# A nanobody against the strand surface of a PilZ domain

A methionine lies amid the strands that form this site, with valines, alanines and leucines around it and charged residues in the adjoining loops. The target is a PilZ domain-containing protein from Methylobacteriaceae, possibly just one domain of it.

Target sequence: MSSHAECRFDTTSAAGEAGLIAVDEHTSIGCWVRGISAQDVEITVLDTSVVPDVFMLTSSPLETVAVCRTLWRTDEVIGARYR

Starting nanobody: EVQLVESGGGLVQPGRSLTLSCAASGFTFSDDLMGWYRQAPGKQRELVAAIFKGAAYYADSVKGRFTISRDNAKNSIYLQMNSLRPEDTALYYCARILDGDIYDGFNVWGQGTQVTVSS

In silico complex, binder last:
Amino acid sequence: MSSHAECRFDTTSAAGEAGLIAVDEHTSIGCWVRGISAQDVEITVLDTSVVPDVFMLTSSPLETVAVCRTLWRTDEVIGARYR
Amino acid sequence: EVQLVESGGGLVQPGRSLTLSCAASGFTFSDDLMGWYRQAPGKQRELVAAIFKGAAYYADSVKGRFTISRDNAKNSIYLQMNSLRPEDTALYYCARILDGDIYDGFNVWGQGTQVTVSS
């Protein structure tokens, strides 16, 4: 059992790790996920406007799954907090 | 009291299908992240599939063979497992996934249901 917070997404790569945003039963959006802290991620996608404010984010290399809430977005980047 | 109860496991031959069910009580989970994990003997527990509202995620090893679904009226989720392989043999757990895991993870787990795929 761990007594310290750990980032669930890779924080060491500037490009991030491959991920998926699951939007509905049939639609997933490919993305790059970079961990910022134990609670925060930056997500790079082709078009952030098609991503809902609350979404399920996964990372295939780590088999991580989280529900994210958008804090801010640009055209290609979402800053989000996961719970 | 929050409880998750898995059912539907059993012994099946390779290539066959099973449907696992998970009934939840003590909460309404329409907005929760729910999932199925599995643990084979001597292995770490691994995520198999997850569902959030209508959106679904699958581990690469099961993609195309397994389907997660939810029935909010029955407060239940399901895992349809097709084309089963011996490597799918494991104890399968339903979970409510709470993703504020700063320490040791805070999932609510069921007791598990055994799936054995043997030729």

Every structure and outcome here reflects how a prediction model sees the interface, and none comes from an experiment. Numbering runs sequentially along each chain, not by an antibody scheme, and residues belong to the binder unless marked as the target's.

## CDR1 and CDR2 over the strands

Step 1, A55R in CDR2, is predicted to be harmful. A55 rests against target A22 and V23, whereas the arginine variant cannot be placed with confidence. A long, charged side chain probably fits poorly against these small nonpolar residues, and the starting design remains the running best.

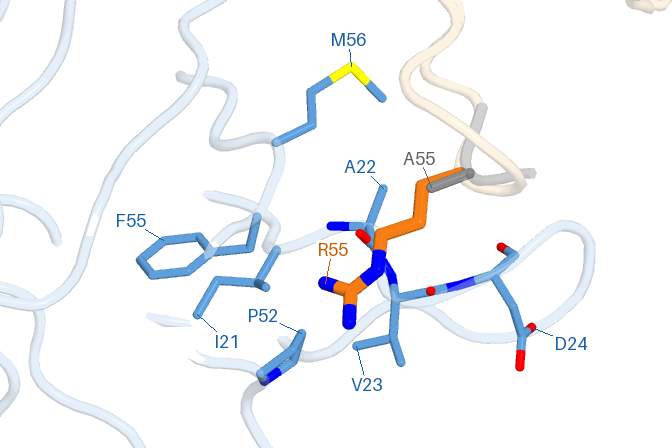
A55R laid onto the earlier pose near target A22, V23 and D24, with the old side chain gray, the new one orange and target residues blue. Dashes in these pictures mark polar contacts in a single prediction; the discussion ignores those that don't recur across predictions.

Step 2 tries L33F in CDR1, and the prediction is that it is harmful. L33 covers target M56, V65, A66 and V67, the hydrophobic middle of the site. Phenylalanine is also nonpolar but yields no reliable pose, suggesting that its rigid ring is the wrong size or shape.

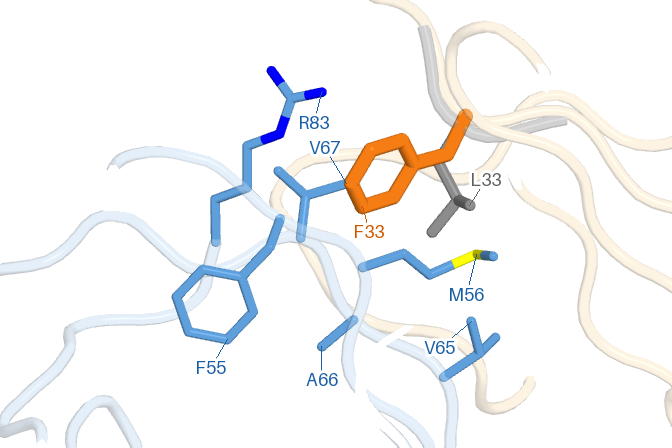
L33F overlaid on the earlier pose, beside target M56, V65, A66 and V67.

In step 3, F29V in CDR1 is predicted to be helpful. Neither side chain keeps contact with the target. Elsewhere, A56 gains a backbone-to-backbone hydrogen bond with target D24, and I97 settles against target V65. The smaller residue may act indirectly, by changing how the loops sit. V29 is carried forward.

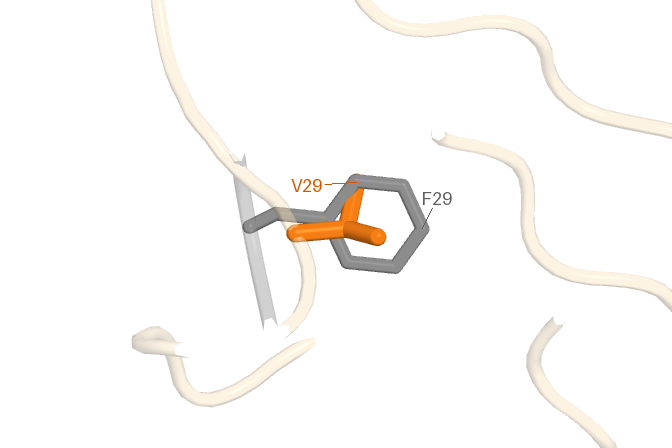
F29V, with no target residue close enough to draw.

D32L, the CDR1 substitution in step 4, is predicted to be very harmful. D32 only grazes target R83, yet with leucine the model finds no convincing arrangement. Losing a negative charge near that arginine may matter, though so faint a contact hardly explains so large an effect.

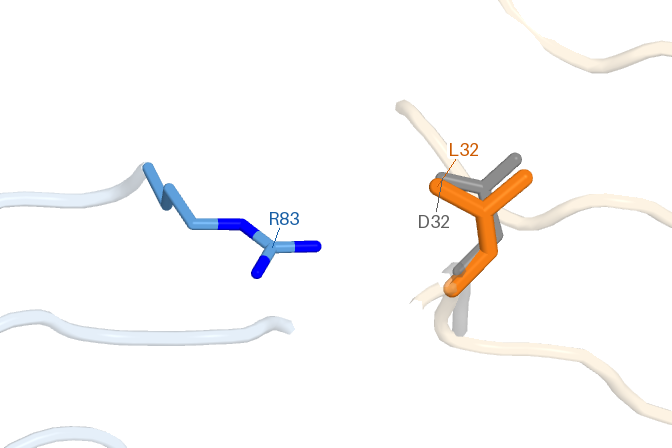
D32L placed on the earlier pose, next to target R83.

## CDR3 and CDR2 around the central patch

Step 5 makes Y103D in CDR3, which is predicted to be harmful. Y103 has no steady partner, while the aspartate brushes target S2 and S3. The pose shifts and A56 loses its backbone bond to target D24, a loss that plausibly outweighs those light new contacts.

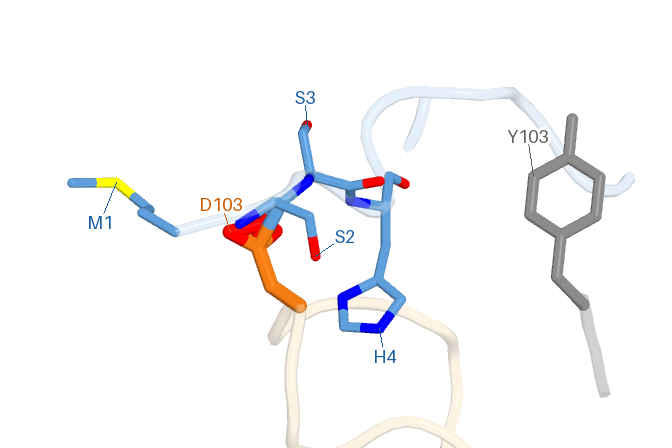
Y103D near target S2 and S3, with the old binder laid onto the new pose.

For step 6, Y57D in CDR2, the predicted effect is severely harmful. The tyrosine lies against target M56 and T58, and the aspartate variant has no dependable placement. The likely cost is trading a broad packing surface for a charge that prefers water.

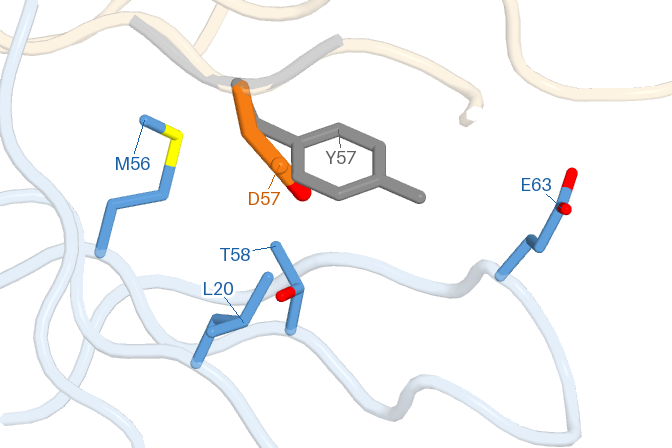
Y57D set on the earlier pose, near target L20, M56 and T58.

Step 7, I102Q in CDR3, is predicted to be very harmful. In the running best, I102 only skims target T64 and Y82, but glutamine leaves the complex without a confident pose. The loop may need a nonpolar or beta-branched residue here, something the contacts alone do not establish.

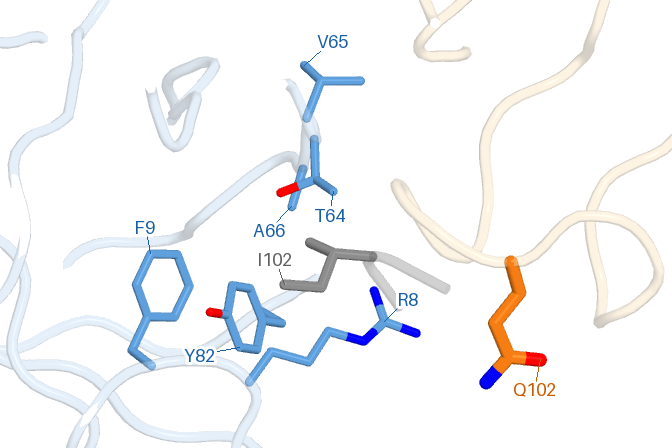
I102Q superimposed on the earlier pose, near target R8, T64 and Y82.

Step 8 pairs CDR2 and CDR3 substitutions, K53L/F106N, and is predicted to be helpful. Neither position holds a steady target contact before or after, so the contacts offer no explanation and neither substitution can take the credit alone. Both enter the running best.

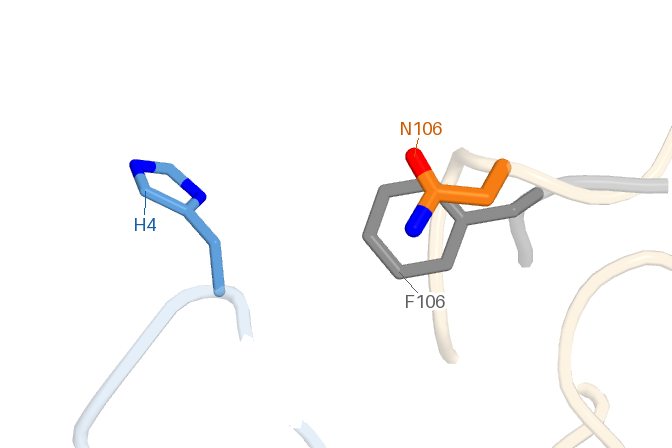
F106N, with target H4 nearby.

## Position 57 and the target leucines

Y57L in step 9 is predicted to be harmless, leaving the design about level. Y57 now packs only against target T58, while leucine also reaches target A22 and M56. Framework L47 picks up target L62, and F52 lets go of target F55. An aromatic ring appears dispensable, but with no clear gain the running best keeps tyrosine.

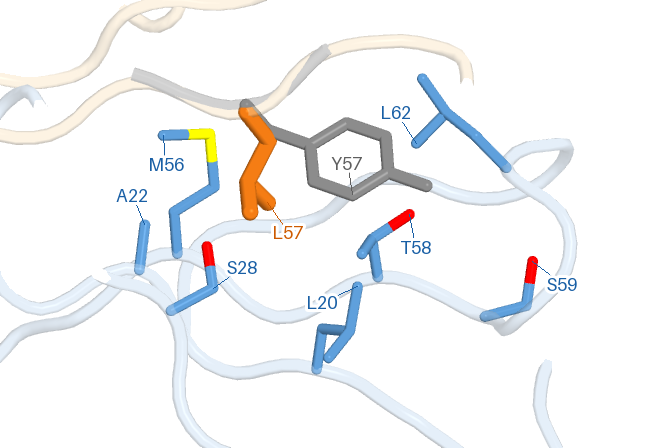
Y57L among target A22, M56, T58 and L62.

Y57I follows in step 10 and is predicted to be helpful. Isoleucine keeps the contact with target T58 and adds target L20 and L62. L47 and F52 change partners just as they do with leucine, so those changes are unlikely to explain the gain. Isoleucine branches closer to the backbone, which may fit it better against the two target leucines. I57 is carried forward.

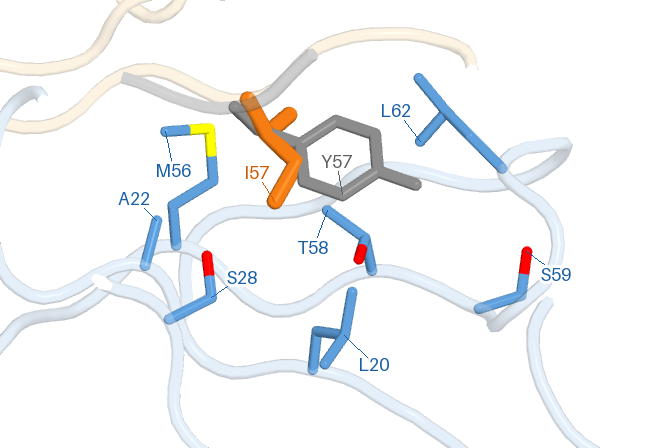
Y57I beside target L20, T58 and L62.

Step 11 combines I57Y/Y103D, a pair predicted to be harmful. Tyrosine retains isoleucine's partners, target L20, T58 and L62, and adds target M56, while A55 gains target V23. Position 103 has no steady contact either way. More contacts evidently need not mean a better fit. Earlier single substitutions disfavor both incoming residues, so either or both could be responsible.

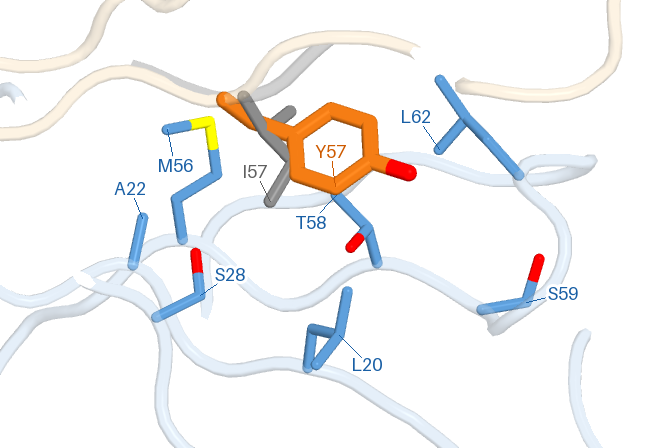
I57Y with target L20, M56, T58 and L62.

With I57Y/G105S, step 12 is also predicted to be harmful. Tyrosine holds target T58 but gives up target L20 and L62, and L47 loses target L62 too. F52 gains target F55 and A55 gains target V23, while position 105 has no lasting partner as either residue. Poorer coverage of the leucines is a plausible cause, though the serine's effect is not isolated.

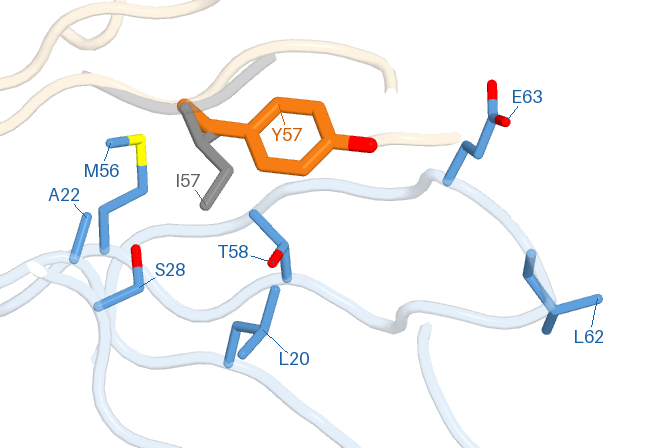
I57Y near target L20, T58, L62 and E63.

## The CDR3 rim and the hydrophobic center

Step 13, I102V, is predicted to be harmless, with no real gain. I102 by now leans on target E6, whereas valine meets target E63 and T64, and D99 loses its salt bridge to target R8. Tolerating valine but not glutamine fits a preference for a branched, nonpolar residue without a fixed partner. The running best keeps I102.

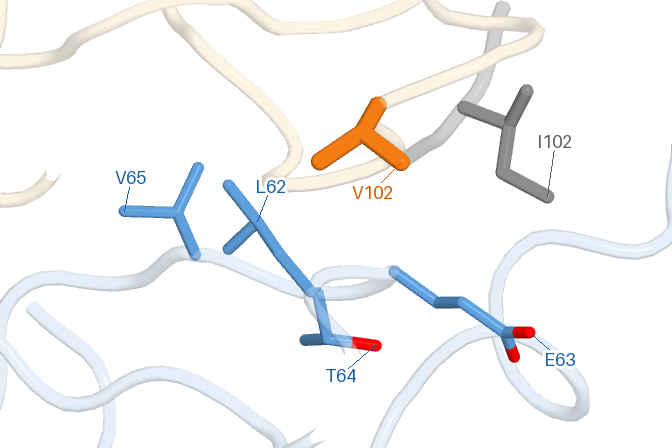
I102V near target E63 and T64, with the old binder overlaid on the new pose.

Step 14 returns to L33F, and in this background it is predicted to be very harmful. Phenylalanine touches the same target M56, V65, A66 and V67 as leucine, but the surroundings rearrange. D32 gains a salt bridge to target R83, G100 a backbone bond to target V65, and I102 a contact with target E63. Meanwhile, target R83 loses its hydrogen bond with D31 and its packing with F52, and L47 parts from target L62. The larger ring may disturb how the whole binder is seated.

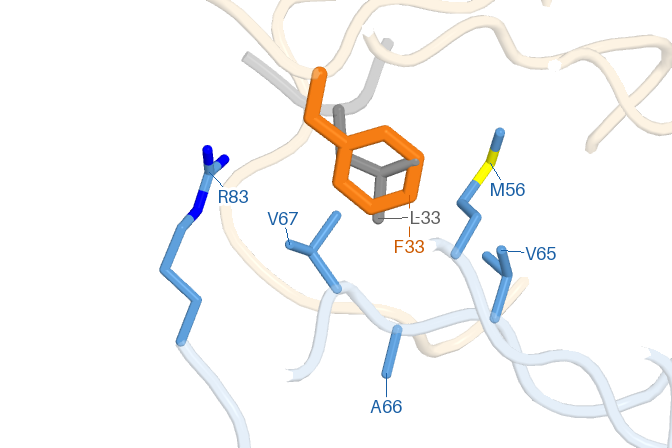
L33F against target M56, V65, A66 and V67, with target R83 nearby.

In step 15, the CDR2 substitution A56H is predicted to be strongly harmful. A56 bonds backbone to backbone with target D24, while histidine, in a different pose, only lightly meets target M56 and V65. Even a backbone contact can depend on the side chain, presumably because added bulk keeps the chains from lining up.

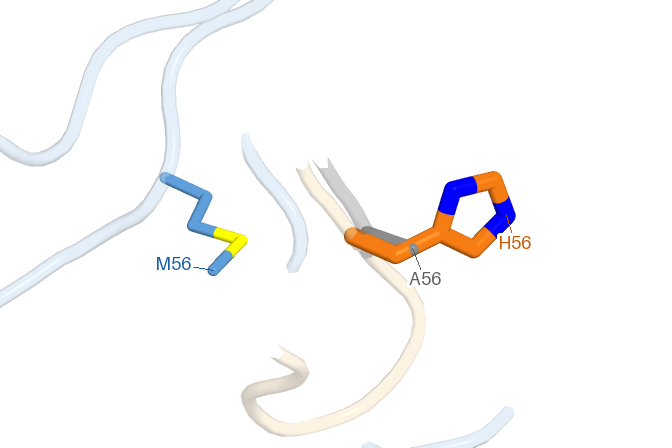
A56H near target M56, with the old binder placed on the new pose.

Step 16 introduces A50F/G100W, predicted to be very harmful. A50 in CDR2 sits at the edge of contact with target M56 and V65, and G100 in CDR3 makes a backbone hydrogen bond to target R8. With both aromatics, no trustworthy pose emerges. Crowding at the center or distortion of CDR3 could each account for it.

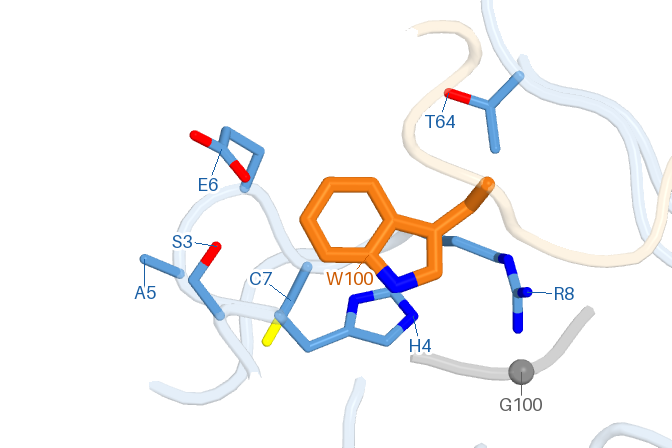
G100W laid onto the earlier pose, near target E6, R8 and T64.

D101N, in step 17, is predicted to be harmless and changes little. Neither residue engages the target steadily, so the charge at this CDR3 position seems unimportant. D101 stays.

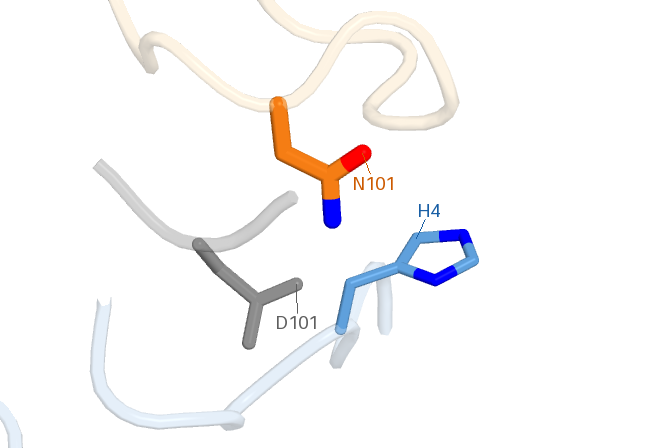
D101N near target H4, with the old binder superimposed on the new pose.

## The whole interface

The best design overall carries F29V/K53L/Y57I/F106N. It is predicted to be far better than the start, with moderate confidence in the modelled interface.

Final nanobody: EVQLVESGGGLVQPGRSLTLSCAASGFTVSDDLMGWYRQAPGKQRELVAAIFLGAAIYADSVKGRFTISRDNAKNSIYLQMNSLRPEDTALYYCARILDGDIYDGNNVWGQGTQVTVSS

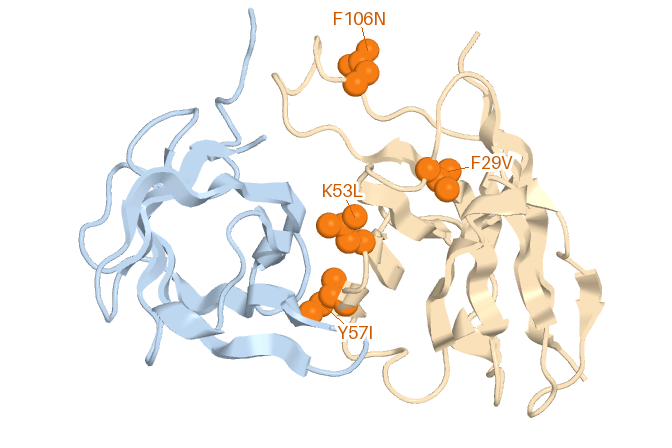
The final complex, with the target pale blue, the binder pale orange and the side chains changed by F29V/K53L/Y57I/F106N as orange spheres.

The predictions favor a closely fitted hydrophobic center. L33 covers target M56 and V65 through V67, F52 lies on target V54, M56, V67 and R83, and L47 and I97 share target V65. At position 57, facing target L20, T58 and L62, isoleucine does best of the residues tried.

Around that center, the favored design relies on small residues and polar contacts. G54 and A56 pair with the backbones of target E25 and D24, with a compact A55 between them. D31 hydrogen-bonds to target R83. D99 supplies a negative charge for target R8 and bonds to the backbone of target V67, while the G100 backbone also engages target R8. Position 102 appears to suit isoleucine or valine. Positions without steady contacts matter too, so V29 and the L53/N106 pair are worth keeping.

The predictions disfavor phenylalanine at 33, bulky replacements for A55 or A56, and the A50F/G100W pair. They also argue against aspartate at 57 or 103, leucine at 32 and glutamine at 102.